The starting design is a nanobody that sits with its CDR loops across the strands and loops of Oxiana weak toxin, from Naja cobras, while its framework cradles a hydrophobic stretch of toxin loop. Every structure and binding outcome here is computed, not measured.

Toxin: LTCLICPEKYCNKVHTCRNGEKICFKKFDQRKLLGKRYIRGCAATCPEAKPREIVECCSTDKCNH

Starting nanobody: EVQLVESGGGLVQPGGSLRLSCAASGRTSGILINGWFRQAPGKGRELVASILASNGVTYYPDSVEGRFTISRDNAKRMVYLQMNSLRAEDTAVYYCAALVRLPSGPHEDYWGQGTQVTVSS

Modelled complex:
């Protein structure tokens, strides 16, 4: 599985997930619509969202655009 | 695509109230966050309210907390900004915005054209 890892909106950097990491995720903060910084990566399970966060998870290569 | 159109701006006295409306059309089911921004002359655009589509959690910066309220009417595809206790420093062009999940590719920001709010005696 490969996941995107850039903090920018448009992303072309990838990371090959480690053994046991079955999903890609992307999370971001509702307070920062302009100039937002994404957190993208691999995980074993979908990370929990904090109250002002949106977390999105997917399981195909580079799906966390 | 999502189209956003603001309305309700105008001239109001200090201490007054104004309600802005934002009509959304197009592929609105993908909206993740609705927001209101403002831009005063010579300044950058700043967030003044946002609301998560999934759970309705709101955020306001300190400069407007307690005075501004964002709300949604999903049936009418409307987002509102109620502005109370207006001050001269609230004078700006106000923009509604939406972050939208697309079927593929990165999420996209959509913006309205802006509506002028002027607070002056």
């Amino acid at each position: 599985l490969t996941c995107l890892i850039c903090p920018e909106k448009y992303c072309n950097k990838v990371h090959t997930c480690r053994n046991g990491e079955k999903i890609c995720f992307k999370k971001f903060d509702q307070r920062k619509l302009l100039g937002k910084r994404y957190i993208r990566g691999c995980a074993a399970t979908c990370p929990e969202a904090k109250p002002r966060e949106i977390v999105e998870c997917c399981s195909t290569d580079k799906c966390n655009h | 695509e999502v189209q956003l159109v603001e309305s309700g701006g105008g001239l109001v006295q200090p201490g007054g109230s104004l309600r802005l409306s934002c009509a959304a059309s197009g592929r609105t089911s993908g909206i993740l966050i609705n927001g209101w921004f403002r831009q005063a002359p010579g300044k950058g655009r700043e967030l003044v309210a946002s609301i998560l589509a999934s759970n309705g959690v709101t955020y306001y910066p300190d400069s407007v907390e307690g005075r501004f309220t964002i709300s949604r009417d999903n049936a009418k595809r409307m987002v509102y900004l109620q502005m109370n206790s207006l001050r001269a420093e609230d004078t700006a062009v106000y923009y509604c915005a939406a972050l939208v999940r697309l079927p593929s590719g990165p999420h996209e920001d959509y913006w309205g054209q802006g509506t002028q709010v002027t607070v002056s005696s």

With each chain numbered sequentially, the nanobody's Ile33, Leu99 and His107 gather around toxin Phe28, and its Phe37 and Trp111 cover toxin Leu34. CDR2 hydrogen-bonds to toxin Gln30, while CDR3 forms salt bridges with toxin Lys9, Lys36 and Glu56. Each variant modifies the incumbent, the best nanobody so far.

The first variant changes serine 50 to glutamate and leucine 52 to isoleucine in CDR2. Ser50 hydrogen-bonds to toxin Gln30, and Leu52 rests against toxin Gln30 and Ile54. Predicted affinity falls. No reliable pose emerges, so neither replacement can be singled out.

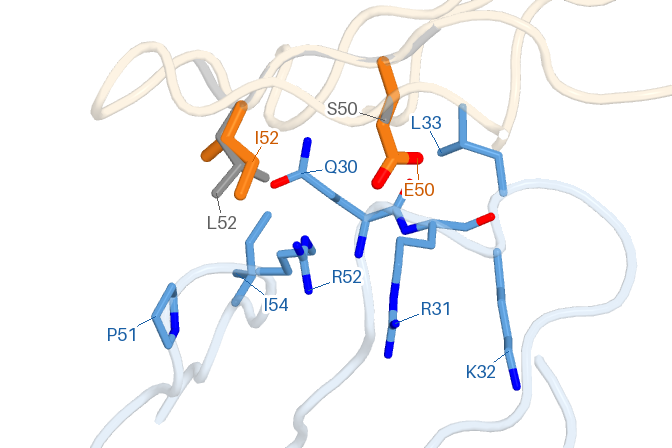
Serine 50 to glutamate and leucine 52 to isoleucine near toxin Gln30 and Ile54, with old side chains gray, new ones orange and toxin residues blue. Dashes in these pictures mark polar contacts in a single prediction; the text goes by what most predictions agree on, which may be fewer bonds.

In CDR3, glutamate 108 to glutamine alters a residue that pairs with toxin Lys9 and hydrogen-bonds to toxin Tyr10. Predicted affinity holds steady. Gln108 only grazes the lysine, suggesting that those bonds contribute little overall.

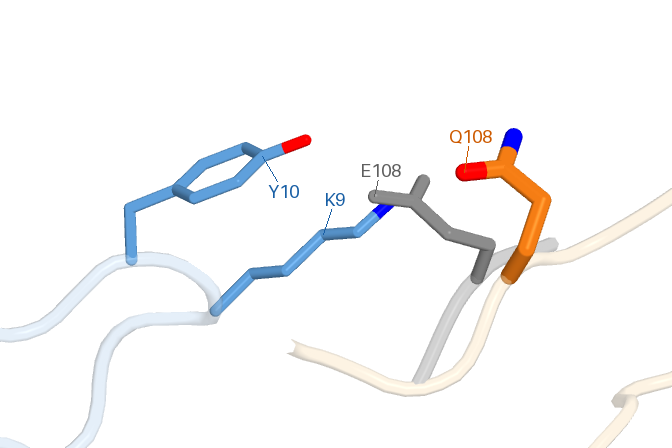
Glutamate 108 to glutamine beside toxin Lys9 and Tyr10.

Valine 57 to alanine trims a CDR2 residue whose backbone bonds to toxin Gln30. The prediction is essentially unchanged. Alanine keeps the bond, which needs no particular side chain.

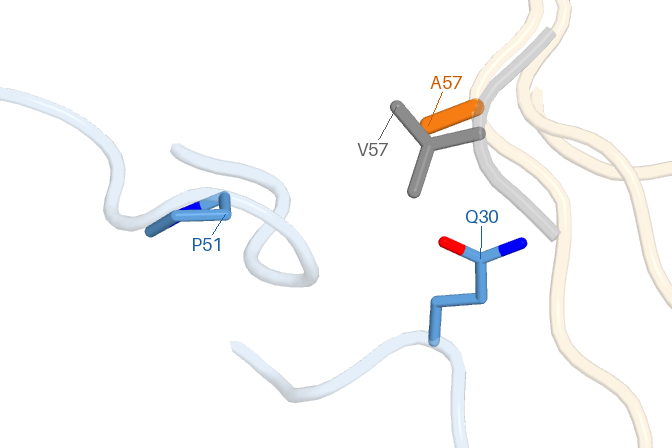
Valine 57 to alanine near toxin Gln30 and Pro51.

Next, serine 50 to histidine, at the toxin Gln30 contact, comes with histidine 107 to tyrosine in CDR3. His107 touches toxin Phe28 and hydrogen-bonds to toxin Lys26 and Glu56. Together they bring a fall in predicted affinity. The pose is uncertain, though tyrosine may fit poorly among the histidine's partners.

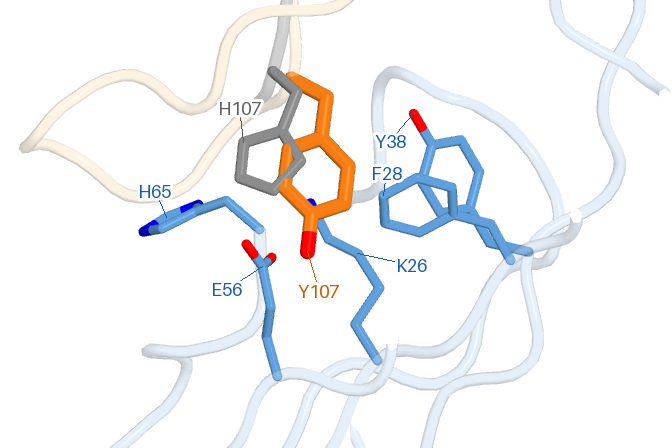
Histidine 107 to tyrosine among toxin Lys26, Phe28 and Glu56.

Tyrosine 59 to glutamate replaces a CDR2 ring lying against toxin Gln30 and Arg31. Modelled affinity stays level. Glu59 keeps both neighbors and forms a salt bridge with toxin Arg52, perhaps just compensating for the lost ring.

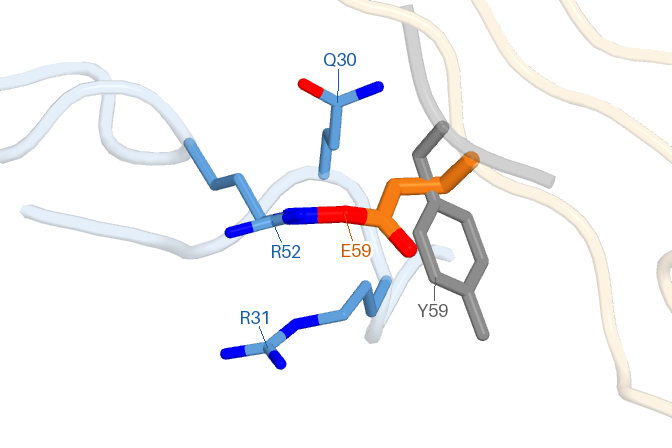
Tyrosine 59 to glutamate with toxin Gln30, Arg31 and Arg52.

Where CDR3 leans on toxin Lys9 and Tyr10, the replacement is proline 106 to arginine. Predicted affinity rises, making this the incumbent. Arg106 lies against toxin His65 instead, and the nanobody's Leu32 settles onto toxin Phe28 and Ile54, although its Asp109 loses toxin Lys36. Removing the rigid proline may let the loop seat more comfortably.

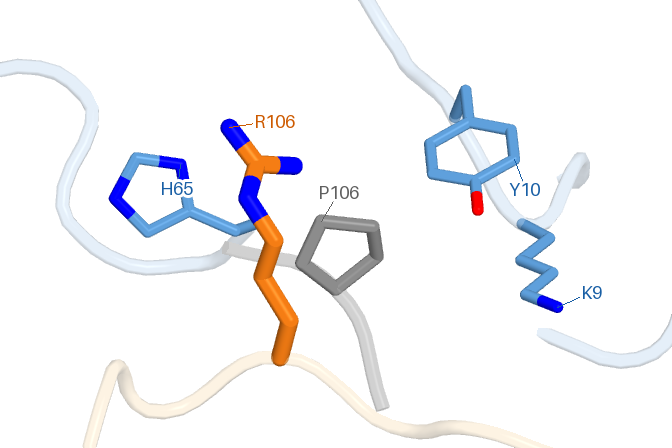
Proline 106 to arginine with toxin Lys9, Tyr10 and His65.

Serine 50 to histidine returns, now with isoleucine 51 to valine. The serine bonds to toxin Gln30, which the isoleucine only brushes. Predicted affinity hardly moves. Val51 makes no lasting contact, while His50 bonds to that glutamine's backbone and touches toxin Arg31 and Leu33. Histidine can apparently fit, which casts suspicion on Tyr107 in the earlier pair, though the backgrounds differ.

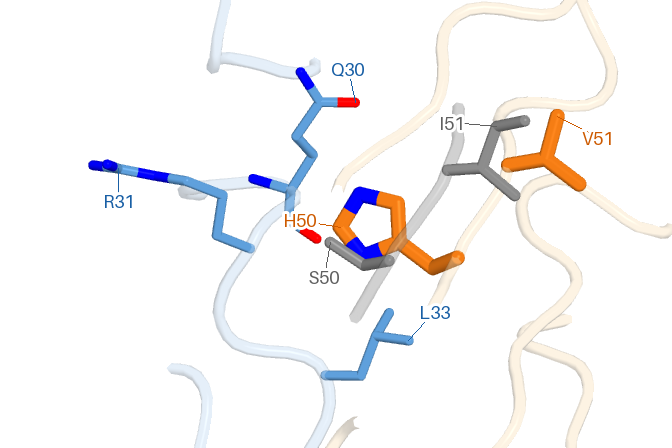
Serine 50 to histidine and isoleucine 51 to valine near toxin Gln30, Arg31 and Leu33.

Isoleucine 33 to valine in CDR1 and leucine 99 to alanine in CDR3 shrink two side chains touching toxin Phe28. Expected affinity is about the same. Val33 keeps that contact but loses toxin Gln30, and Ala99 scarcely reaches the surface. New polar contacts elsewhere in CDR3 may offset the lost packing.

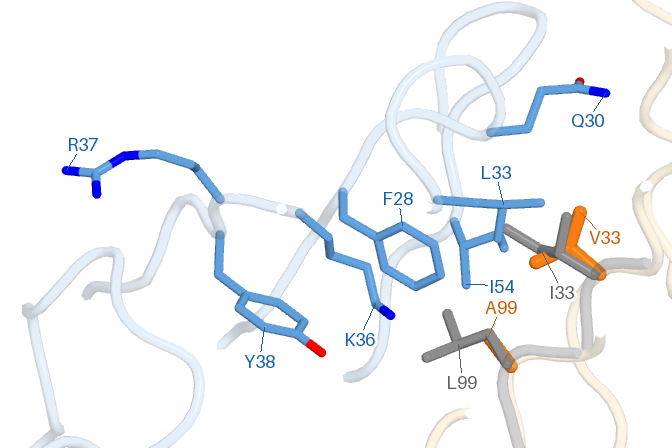
Isoleucine 33 to valine and leucine 99 to alanine around toxin Phe28, Leu33 and Ile54.

Aspartate 109 to methionine removes a CDR3 charge that now pairs with toxin Arg37. Predicted affinity rises, and the replacement is kept. Met109 has no stable toxin contact, but the nanobody's Leu99 gains toxin Leu33 and Lys36, and its Gly105 backbone bonds to toxin Lys26. The benefit seems indirect, possibly through loop shape.

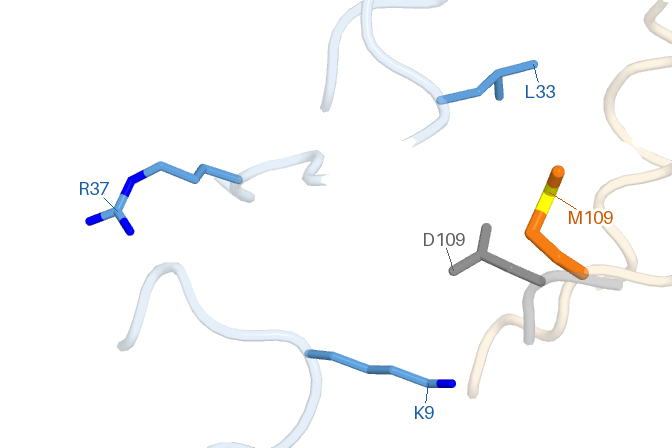
Aspartate 109 to methionine near toxin Lys9, Leu33 and Arg37.

Threonine 58 to arginine lengthens a CDR2 residue that skims toxin Gln30 and Arg52. The prediction stays flat. Arginine remains just as peripheral, which probably explains why.

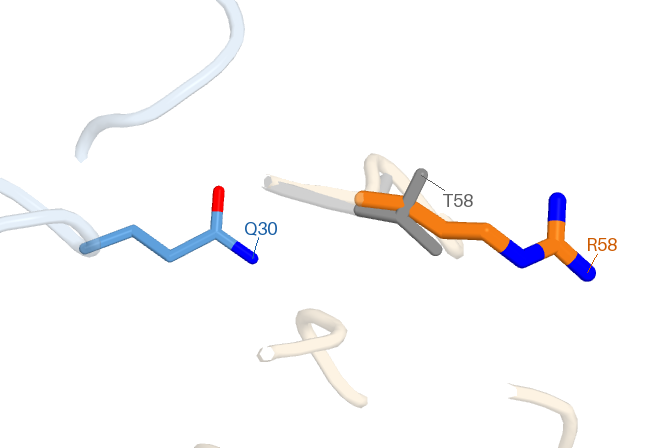
Threonine 58 to arginine near toxin Gln30.

Another CDR2 variant combines serine 50 to lysine with tyrosine 59 to leucine. Ser50 bonds to toxin Gln30, while Tyr59 currently lies against toxin Arg31 and Arg52. Predicted affinity falls sharply, with no dependable pose. A long, charged side chain may be hard to accommodate at position 50, but the lost ring could also matter.

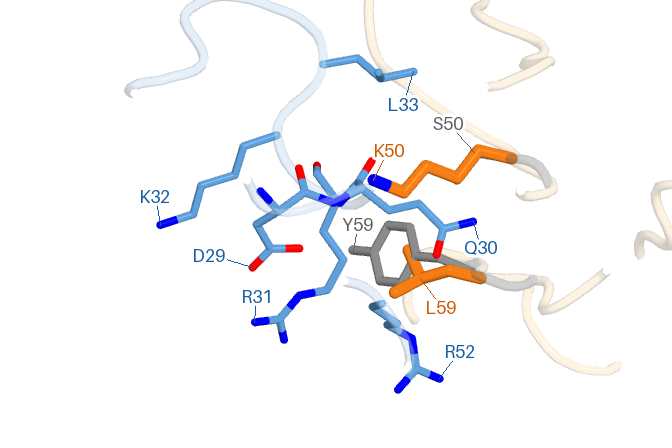
Serine 50 to lysine and tyrosine 59 to leucine near toxin Gln30, Arg31 and Arg52.

Isoleucine 33 to leucine arrives with serine 54 to arginine. Ile33 touches toxin Phe28, Gln30, Leu33 and Ile54, whereas Ser54 in CDR2 has no consistent partner. Modelled affinity rises, and both replacements join the incumbent. The new leucine retains only toxin Gln30 and Leu33. Arg54 hydrogen-bonds to the backbone of toxin Lys50 and Glu53 and lies along toxin Ile54, while its neighbor Asn55 bonds to the backbone of toxin Pro51. Arginine's reach and hydrogen-bond donors suit exposed carbonyls, a plausible explanation that this pair cannot isolate.

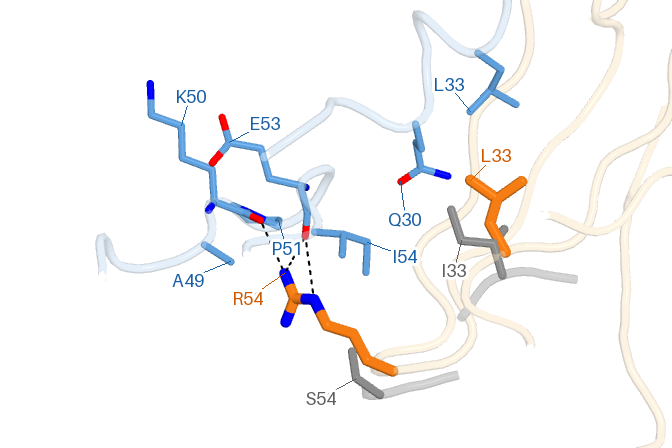
Isoleucine 33 to leucine and serine 54 to arginine with toxin Leu33, Lys50, Glu53 and Ile54.

Leucine 33 to arginine and asparagine 55 to tyrosine then alter the residues meeting toxin Gln30, Leu33 and Pro51. A steep fall in predicted affinity follows. There is no trustworthy pose, so the cause might be a charge in a hydrophobic patch, loss of the asparagine's bond, or both.

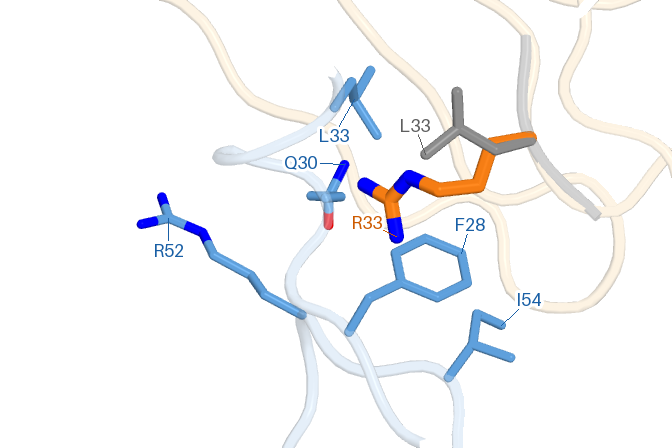
Leucine 33 to arginine among toxin Phe28, Gln30, Leu33 and Ile54.

Leucine 32 to phenylalanine enlarges a CDR1 residue now in light contact with toxin Phe28, Ile54 and Glu56. Predicted affinity falls a long way. The ring presses against all three, but the nanobody's Leu33 and Leu47 both lose toxin Leu33. Extra bulk may lever neighboring contacts apart.

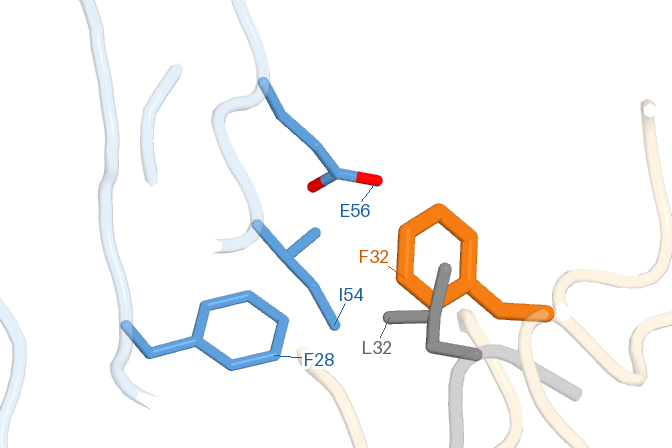
Leucine 32 to phenylalanine with toxin Phe28, Ile54 and Glu56.

Threonine 58 to valine revisits the fringe near toxin Gln30 and Arg52. Computed affinity is much as before. Valine's contact is equally faint, so the hydroxyl appears dispensable.

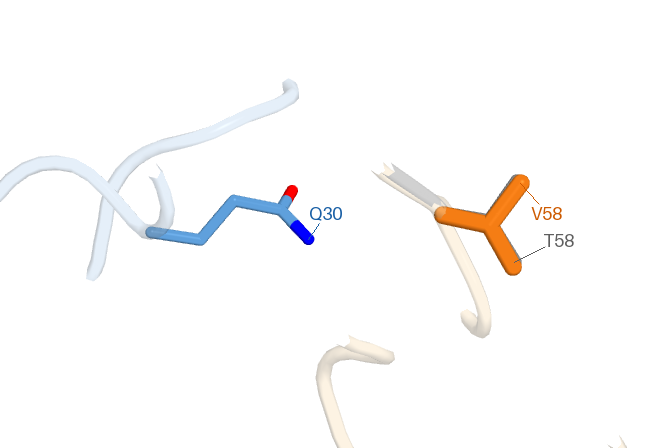
Threonine 58 to valine near toxin Gln30.

Leucine 32 to phenylalanine is now paired with tyrosine 59 to aspartate. The leucine grazes the patch around toxin Phe28, and the tyrosine rests on toxin Gln30 and Arg31. Against the incumbent, predicted affinity falls. Phe32 meets toxin Phe28 and Ile54, and Asp59 forms a salt bridge with toxin Arg52, but the nanobody's Arg54 slips off toxin Ile54. The bulky ring probably remains a burden.

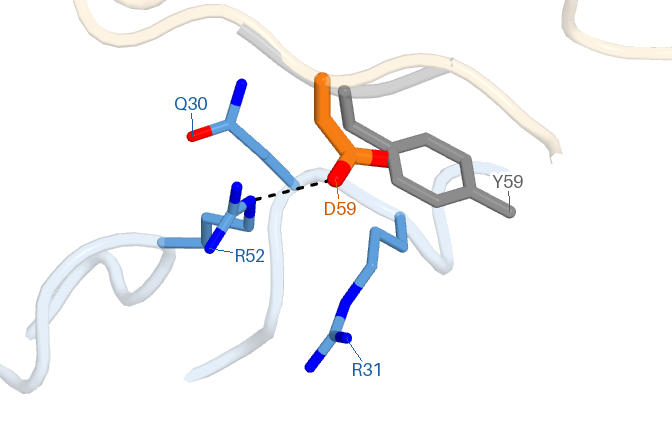
Tyrosine 59 to aspartate with toxin Gln30, Arg31 and Arg52.

Serine 50 to proline and threonine 58 to arginine change one residue that hydrogen-bonds to toxin Gln30 and another that brushes it. Predicted affinity rises, and both are kept. Pro50 nestles against the glutamine without those bonds, Arg58 stays marginal, and the nanobody's Leu33 shifts from toxin Gln30 to Phe28. Because Arg58 alone was neutral in an earlier incumbent, proline's compact, rigid shape is the likelier cause.

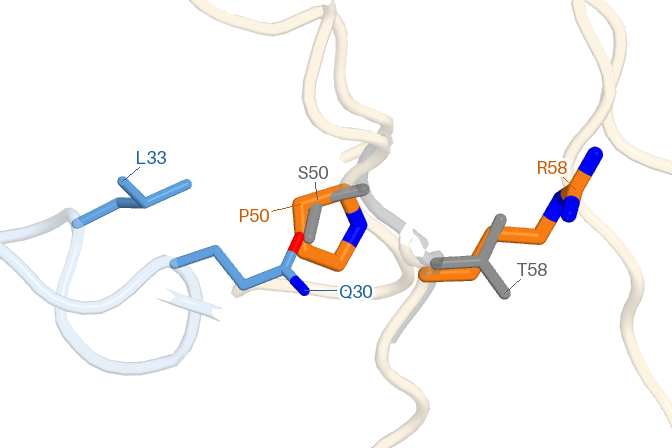
Serine 50 to proline and threonine 58 to arginine near toxin Gln30 and Leu33.

This last variant is the best overall, with a confidently modelled interface and predicted affinity far above the start. It carries Leu33, Pro50, Arg54, Arg58, Arg106 and Met109.

Final nanobody: EVQLVESGGGLVQPGGSLRLSCAASGRTSGILLNGWFRQAPGKGRELVAPILARNGVRYYPDSVEGRFTISRDNAKRMVYLQMNSLRAEDTAVYYCAALVRLPSGRHEMYWGQGTQVTVSS

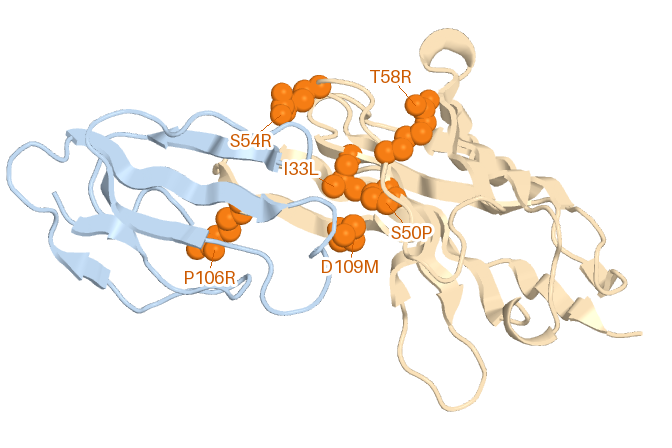
The final complex, with the toxin pale blue, the nanobody pale orange and the replaced side chains as orange spheres.

For this toxin, the predictions favor hydrophobic cover over its Phe28, Leu33 and Leu34, using medium-sized aliphatic side chains at nanobody positions 32 and 33, backed by Phe37, Leu99 and Trp111. Around toxin Gln30, they favor a compact Pro50, with Leu52 alongside and a backbone bond from position 57. The preferred design also sets Arg54 and Asn55 against toxin backbone, Arg106 against toxin His65, and Arg101 and His107 against toxin Glu56.

Salt bridges are not automatically rewarded: methionine outperforms aspartate at nanobody position 109, and an acid at 59 or 108 offers no clear predicted advantage. Position 58 is tolerant. The clearest thing to avoid is phenylalanine at 32. Charges at 33 or 50 and tyrosine at 55 or 107 also look unfavorable, though each appears only alongside another replacement.